# Substitutions in a helical minibinder against a cyanobacterial H-type lectin domain

The starting design is a 75-residue minibinder that lays its first two helices, and the loop between them, across the β-strands of an H-type lectin domain-containing protein from Cyanophyceae.

Target sequence, which may be one domain of the protein: MAQKIIYGTINDDGTKQGGDGFTVELVEAGLYAITFSQAFATPPCVVATLKDWGADNQIVVKNINPDQFQVTIWDLEVKQPAGATAAKLEVSKEKSAFNFIAIGEG

Starting design: MDEKVLKHFRNFVGEMSQAVQFAKKNGLDEELVFSALEFLFRLFLDDMAKSDEEREMLQAMYQHAARELREEIEQ

Structure prediction before any mutation:
């Protein structure tokens, strides 16, 4: 059984700041695809953290496959339009830098 | 300490727990996983701590959480 770890640091524009064994694509604002140069044997576990950011964005890892996973980054904003009786939570995708570690079977 | 920093710290601890339990379930080396998570935590700390005091507090909170998690998976 071989354990495999891939880690990296991704700039907000989808370029790689650091790390080996993967490529990155900024698919659209706030959606990144990370493709492993050599796939894991089974879907890995991925942990991600925001980088260079004030605290209002959320980072979500999704679509984890042996060869690729995606990261989405959301800006959360509370709005109450004039005359409204309640505030609304609005969300939009936003570019942001992040770190990740993928861990699994090689 | 900023409530937003605490929120991100709690999210990190939750992800840490999931990663370690994933390693146990799949027969991976948990100590290697803990080492990788500690590296990622230091990156988090460099970005989020606004003072030496906050850095020390977050480090202590992390060490406590990691110790509890090690004890939990050893059961």
């Amino acid at each position: 059984m071989a354990q495999k770890i891939i880690y990296g640091t991704i700039n907000d524009d989808g370029t790689k700041q650091g790390g080996d064994g993967f490529t990155v694509e900024l698919v659209e604002a706030g959606l990144y695809a990370i493709t492993f140069s050599q796939a894991f044997a089974t879907p890995p576990c991925v942990v991600a953290t925001l980088k260079d950011w004030g605290a209002d964005n959320q980072i979500v890892v999704k679509n984890i496959n042996p060869d690729q996973f995606q990261v989405t980054i959301w800006d959360l904003e509370v709005k109450q339009p004039a005359g409204a009786t309640a505030a609304k939570l609005e969300v939009s995708k936003e570019k942001s830098a992040f770190n990740f570690i993928a861990i699994g079977e090689g | 300490m900023d409530e937003k920093v605490l929120k991100h710290f709690r999210n990190f601890v939750g992800e840490m727990s999931q990663a370690v339990q994933f390693a146990k379930k799949n027969g991976l080396d948990e100590e290697l996983v803990f080492s990788a998570l500690e590296f990622l935590f230091r990156l988090f700390l460099d970005d989020m701590a606004k003072s030496d005091e906050e850095r020390e507090m977050l480090q202590a909170m992390y060490q406590h959480a990691a110790r509890e998690l090690r004890e939990e998976i050893e059961q």

At the centre of the interface, binder Phe12, Ala36, Leu37 and Leu40 cover a largely nonpolar patch formed by target Val47, Thr49, Asn99 and Ile101. At one end, binder Phe22 rests on target Pro44 and Cys45, while the binder's loop meets the target's N-terminal segment. At the other, binder Lys4, His8 and Asp47 reach a more polar target loop running from Lys51 to Asn57.

All structures and outcomes here are computed predictions, with no laboratory measurement behind them.

## Leucine 40 to threonine

With binder leucine 40 changed to threonine, the interface is predicted to become weaker than in the starting design. Leu40, on helix 2, lies against target Val47, Thr49, Asn99 and Ile101, whereas the threonine design cannot be placed reliably on the target. A shorter, partly polar side chain probably leaves this central patch poorly covered.

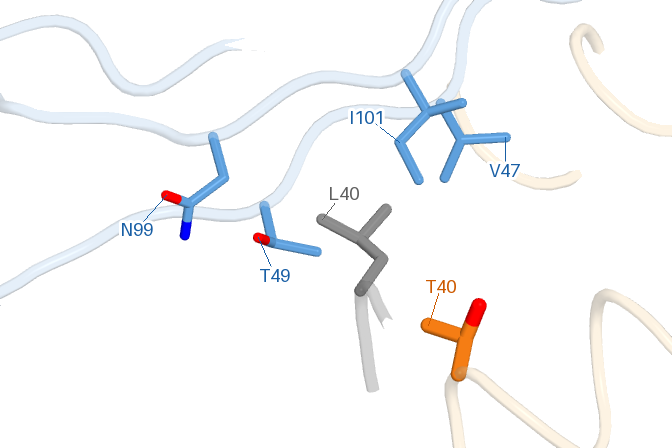
Binder leucine 40 (gray) to threonine (orange), overlaid on the earlier pose, with target Val47, Thr49, Asn99 and Ile101 in blue. Here and below, any dashes link polar atoms that lie close in one sampled model; only those that persist from model to model count as bonds in the text.

## Phenylalanine 22 to aspartate

There is reason to expect that changing binder phenylalanine 22 to aspartate weakens binding. The ring extends from helix 1 onto target Pro44 and Cys45, and no dependable binding arrangement emerges once it is replaced. The loss of nonpolar surface and the cost of burying a charge may both contribute.

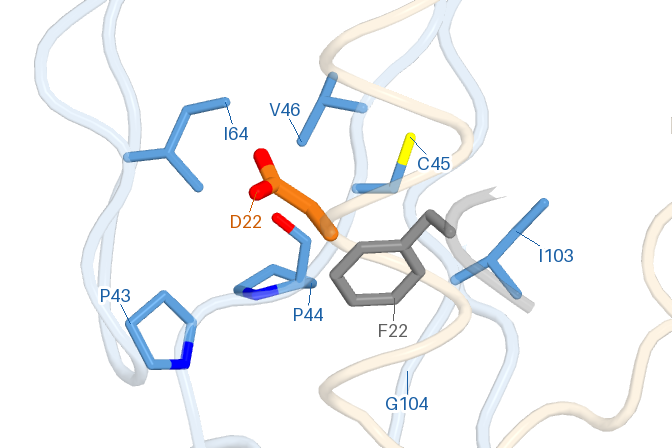
Binder phenylalanine 22 to aspartate, overlaid on the earlier pose near target Pro44, Cys45, Ile103 and Gly104.

## Phenylalanine 22 to valine

Carrying phenylalanine 22 to valine, the design is expected to bind more weakly than the starting design. Its position on the target becomes uncertain, even though valine is hydrophobic. Nonpolar character alone seems insufficient, perhaps because a short, branched side chain cannot cover target Pro44 and Cys45 as the ring does.

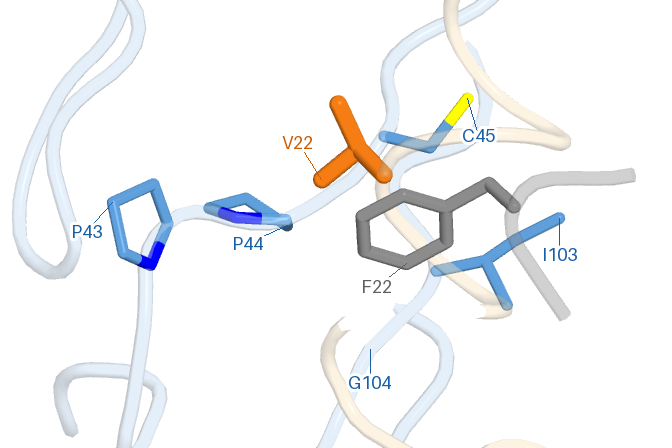
Binder phenylalanine 22 to valine, overlaid on the earlier pose near target Pro43, Pro44, Cys45 and Gly104.

## Histidine 8 to valine

Changing binder histidine 8 to valine is likely a setback. His8, on helix 1, forms a hydrogen bond with the backbone of target Ala55, and the valine design has no well-defined placement. Valine offers neither polar atoms nor a flat ring, and either loss could matter beside this target loop.

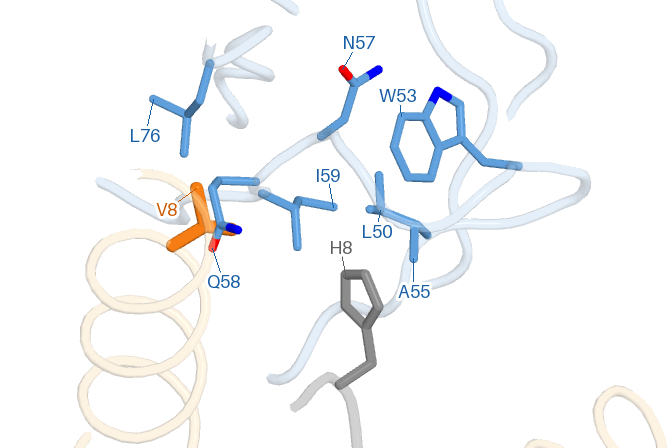
Binder histidine 8 to valine, overlaid on the earlier pose near target Trp53, Ala55, Asn57 and Gln58.

## Leucine 32 to asparagine

With binder leucine 32 changed to asparagine, the modelled interface becomes neither stronger nor weaker. Leu32, early in helix 2, leans on target Gln3 and Ile5, and asparagine trades that packing for a hydrogen bond to Gln3. Elsewhere, binder Val5 and Met48 meet target Trp53, while binder His8 loses its bond to target Ala55. These changes may offset one another, and the substitution is not kept.

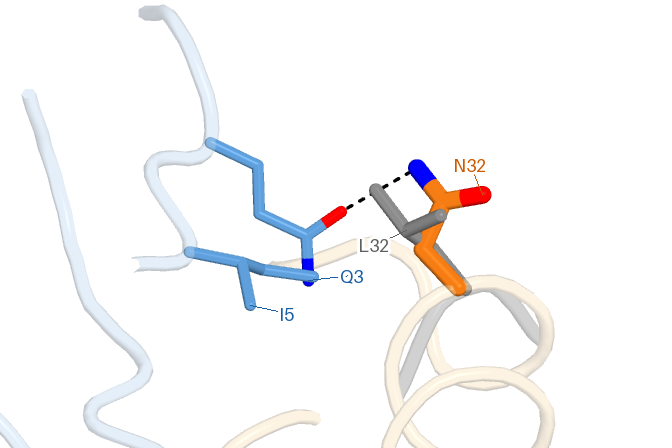
Binder leucine 32 to asparagine, beside target Gln3 and Ile5.

## Aspartate 29 to asparagine

Changing binder aspartate 29 to asparagine can be expected to leave binding much as it is. This loop residue forms a backbone hydrogen bond with target Gln3 both before and after, which probably explains why its side-chain charge matters little. The starting design remains the best design so far.

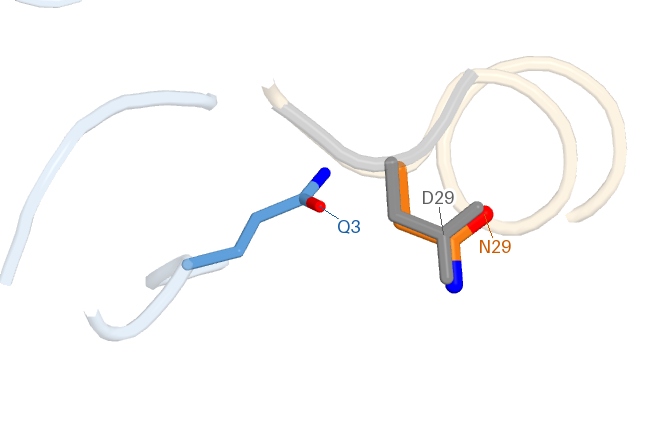
Binder aspartate 29 to asparagine, beside target Gln3.

## Glutamine 18 to tryptophan

Carrying glutamine 18 to tryptophan, the design is predicted to bind about as well as the best design so far. Binder Gln18, on helix 1, only grazes target Cys45, and tryptophan finds no lasting contact, although binder Met48 now meets target Leu50. The added bulk appears to go unused, and Gln18 stays.

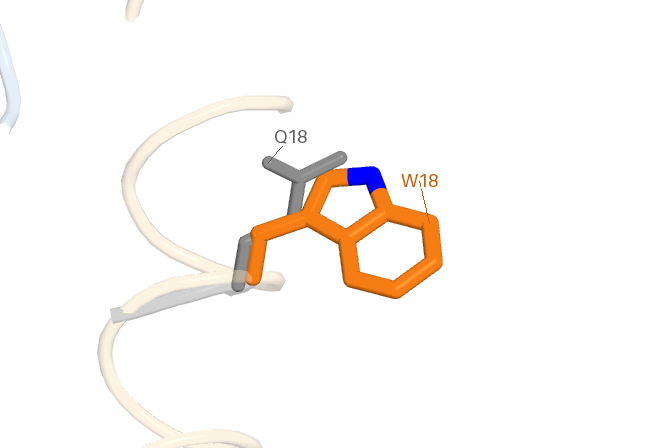
Binder glutamine 18 to tryptophan, with no target residue near enough to be drawn.

## Phenylalanine 22 to leucine

Changing binder phenylalanine 22 to leucine is likely a step backward. Leucine is closer to phenylalanine in size than valine is, yet this design also lacks a reliable position on the target. The surface at target Pro44 and Cys45 may prefer a flat aromatic face, a common partner for proline rings.

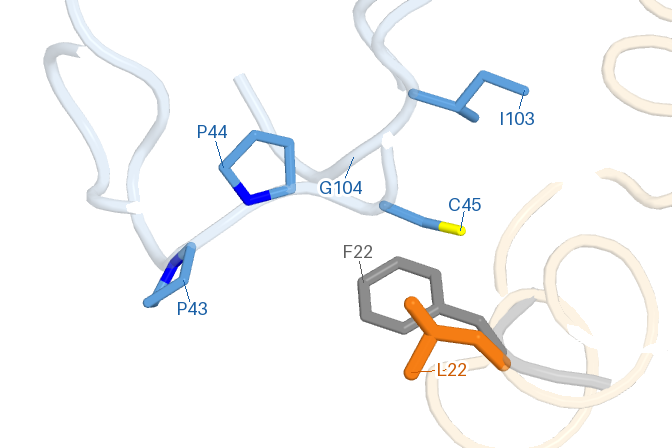
Binder phenylalanine 22 to leucine, overlaid on the earlier pose near target Pro43, Pro44, Cys45 and Gly104.

## Phenylalanine 39 to tryptophan

With binder phenylalanine 39 changed to tryptophan, the interface is predicted to become stronger. Phe39, on helix 2, rests against target Tyr7. Tryptophan keeps that contact and extends to target Ile101, which binder Leu37 now also touches. The larger ring plausibly joins the packing at Tyr7 to the central nonpolar patch. This becomes the best design so far, and Trp39 is carried forward.

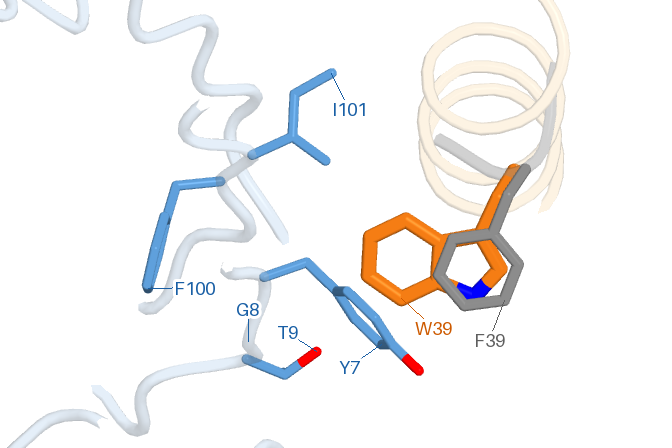
Binder phenylalanine 39 to tryptophan, with target Tyr7, Gly8, Thr9, Phe100 and Ile101.

## Phenylalanine 22 to leucine alongside Trp39

There is reason to expect that phenylalanine 22 to leucine, now made in the Trp39 design, weakens binding greatly. Without the binder's ring on target Pro44 and Cys45, the complex again has no dependable arrangement. The extra packing from binder Trp39 apparently cannot stand in for it.

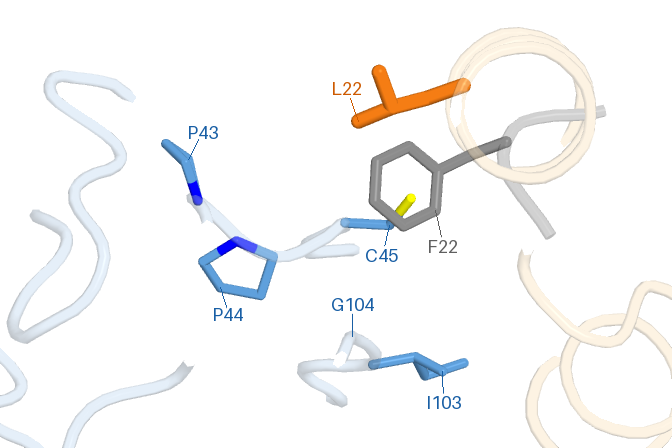
Binder phenylalanine 22 to leucine, with target Pro43, Pro44, Cys45, Ile103 and Gly104.

## Valine 33 to alanine

Carrying valine 33 to alanine, the design is expected to bind much like the best design so far. Binder Val33, on helix 2, sits against target Ile103, while alanine only brushes that residue and target Gln3. This packing seems to contribute little, so a modelled contact need not be an important one. The substitution is not kept.

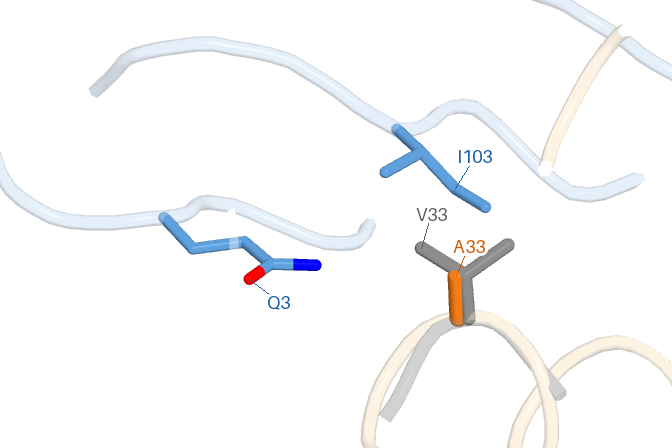
Binder valine 33 to alanine, beside target Gln3 and Ile103.

## Leucine 32 to arginine

Changing binder leucine 32 to arginine is likely a large improvement. Arginine lies along target Gln3 and Ile5, as leucine does, and binder Leu28 regains a contact with target Met1 seen in the starting design. These contacts do not explain so large a gain. One possibility is that arginine's long stem preserves the packing that asparagine gives up, while its charged tip suits the edge of the interface. The design with Arg32 and Trp39 is now the best design so far.

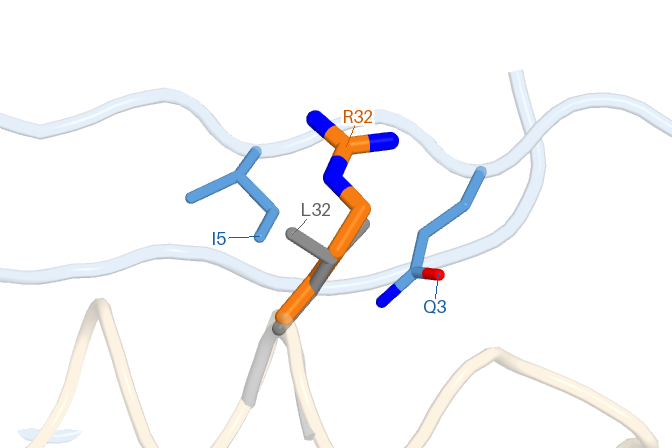
Binder leucine 32 to arginine, beside target Gln3 and Ile5.

## Aspartate 47 to asparagine

With binder aspartate 47 changed to asparagine, the computed interface becomes stronger. Asp47, on helix 2, touches target Lys51 and hydrogen-bonds to the backbone of target Asp52, but it also sits close to that residue's negative charge. Asparagine instead bonds to the backbone of target Leu50, Trp53 and Gly54 and nestles against Lys51, Asp52 and Gly54. The neutral amide probably relieves repulsion while adding a hydrogen-bond donor that aspartate lacks.

Elsewhere, binder His8, Phe22 and Met48 gain contacts with target Gln58, Gly104 and Gly54, respectively, and binder Lys4 stops packing against target Asp56. Asn47 joins Arg32 and Trp39 in the best design so far.

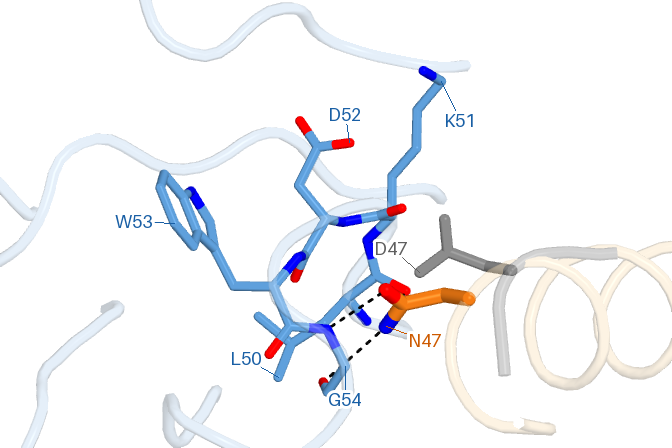
Binder aspartate 47 to asparagine, with target Leu50, Lys51, Asp52, Trp53 and Gly54.

## Leucine 40 to glutamate

Changing binder leucine 40 to glutamate can be expected to make binding far weaker. Leu40 by now touches target Val47, Thr49, Asn99, Phe100 and Ile101. Glutamate hydrogen-bonds to Thr49 but gives up Asn99 and Phe100, and binder Phe44 loses its contact with Thr49. Burying a carboxylate here probably costs more than is recovered from the new bonds or from a restored salt bridge between binder Lys4 and target Asp56.

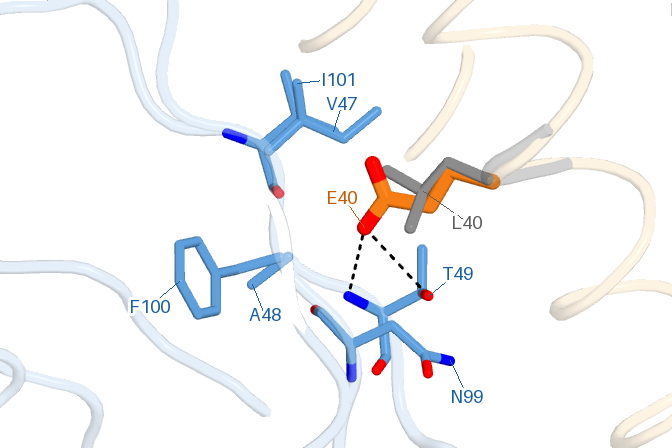
Binder leucine 40 to glutamate, with target Val47, Thr49, Asn99, Phe100 and Ile101.

## Arginine 32 to alanine

Carrying arginine 32 to alanine, the design is predicted to bind much more weakly than the best design so far. Alanine scarcely reaches target Gln3 and Ile5, where arginine lies closely. Farther along the helix, binder Phe44 parts from target Thr49 and binder Asn47 from target Gly54, suggesting that the side chain at position 32 influences how all of helix 2 sits.

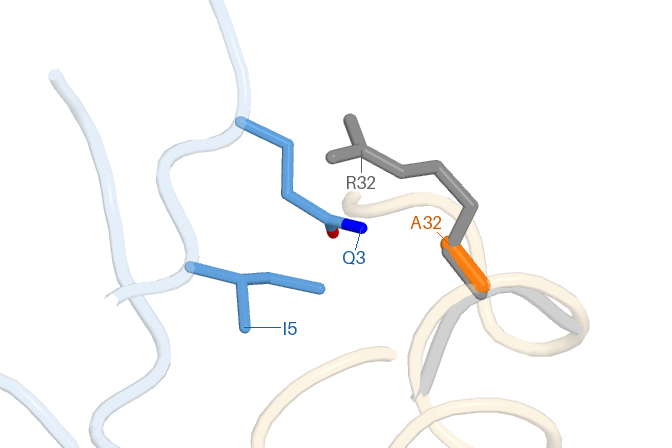
Binder arginine 32 to alanine, beside target Gln3 and Ile5.

## Histidine 8 to asparagine

Changing binder histidine 8 to asparagine is likely a major setback. In the best design so far, His8 hydrogen-bonds to the backbone of target Ala55 and Asn57 and fits against Ala55 and Gln58. Asparagine keeps only a glancing contact with Ala55, and binder Phe22 loses touch with target Gly104. Taken with the valine design, this suggests that the site needs histidine's reach and shape as well as its polarity.

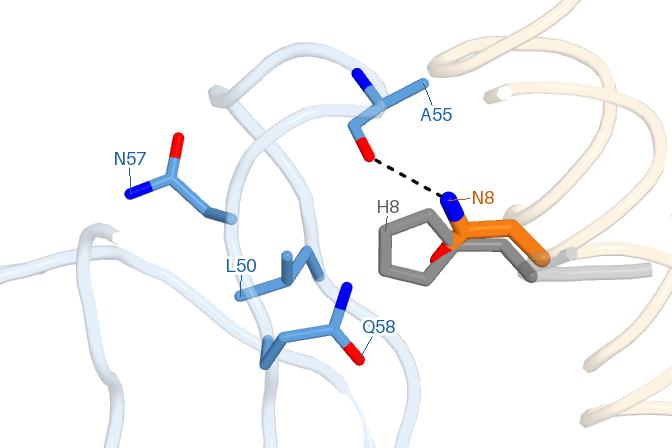
Binder histidine 8 to asparagine, with target Leu50, Ala55, Asn57 and Gln58.

## Phenylalanine 22 to methionine

With binder phenylalanine 22 changed to methionine, the interface is predicted to become far weaker. Phe22 now covers target Pro44, Cys45 and Gly104, whereas the methionine design cannot be positioned with any certainty. Even a long, flexible, nonpolar side chain seems unable to replace the aromatic ring.

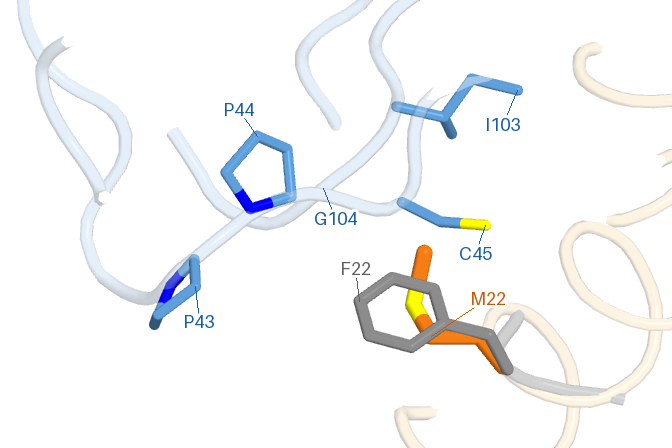
Binder phenylalanine 22 to methionine, with target Pro43, Pro44, Cys45, Ile103 and Gly104.

## Leucine 40 to phenylalanine

There is reason to expect that changing binder leucine 40 to phenylalanine makes binding much weaker. The ring keeps all of leucine's partners and adds target Ala48. However, binder Ala36 and Leu37 lose contact with target Ile101, and binder His8 no longer rests on target Gln58. New contacts from binder Lys4 and Met48 to the target loop do not appear to compensate. The larger side chain may act as a wedge that lifts its neighbours off the strands.

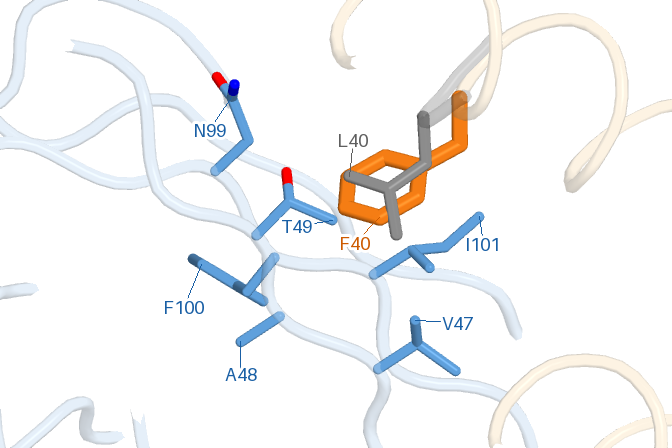
Binder leucine 40 to phenylalanine, with target Val47, Ala48, Thr49, Asn99, Phe100 and Ile101.

## The final design and what the target favors

The best design overall combines phenylalanine 39 to tryptophan, leucine 32 to arginine and aspartate 47 to asparagine. Its interface is modelled with confidence and is predicted to be far better than that of the starting design.

Final design: MDEKVLKHFRNFVGEMSQAVQFAKKNGLDEERVFSALEWLFRLFLDNMAKSDEEREMLQAMYQHAARELREEIEQ

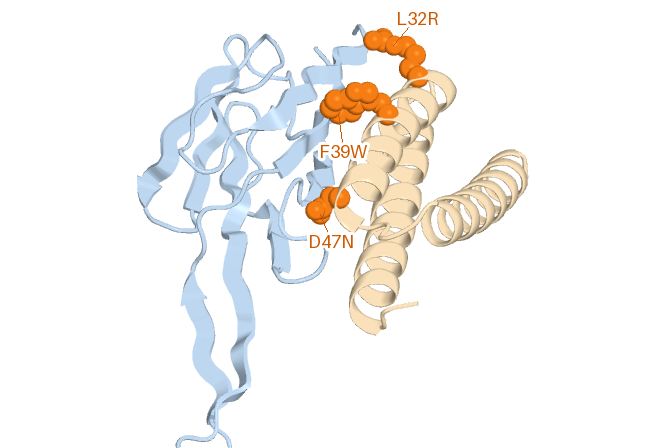
The final complex, with the target in pale blue, the binder in pale orange and the substituted Arg32, Trp39 and Asn47 side chains as orange spheres.

The predictions favor keeping three original binder residues that appear to carry the interface. Leu40 supplies a medium-sized nonpolar side chain over target Val47, Thr49 and Ile101. Phe22 presents an aromatic face to target Pro44 and Cys45, and His8 offers a polar ring to the target backbone at Ala55 and Asn57.

Around these, the predictions favor a large aromatic at binder position 39 to span target Tyr7 and Ile101, arginine at position 32 along target Gln3 and Ile5, and a neutral amide at position 47 to bond with the target backbone near Asp52. Binder positions 18, 29 and 33 each tolerate the one substitution tried, without benefit.

The computed results argue against a smaller polar, charged or bulkier side chain at binder position 40, a non-aromatic one at 22, a smaller one at 8, alanine at 32, and a negative charge at 47. On this surface, they favor side chains that match the local shape and polarity without disturbing their neighbours' contacts.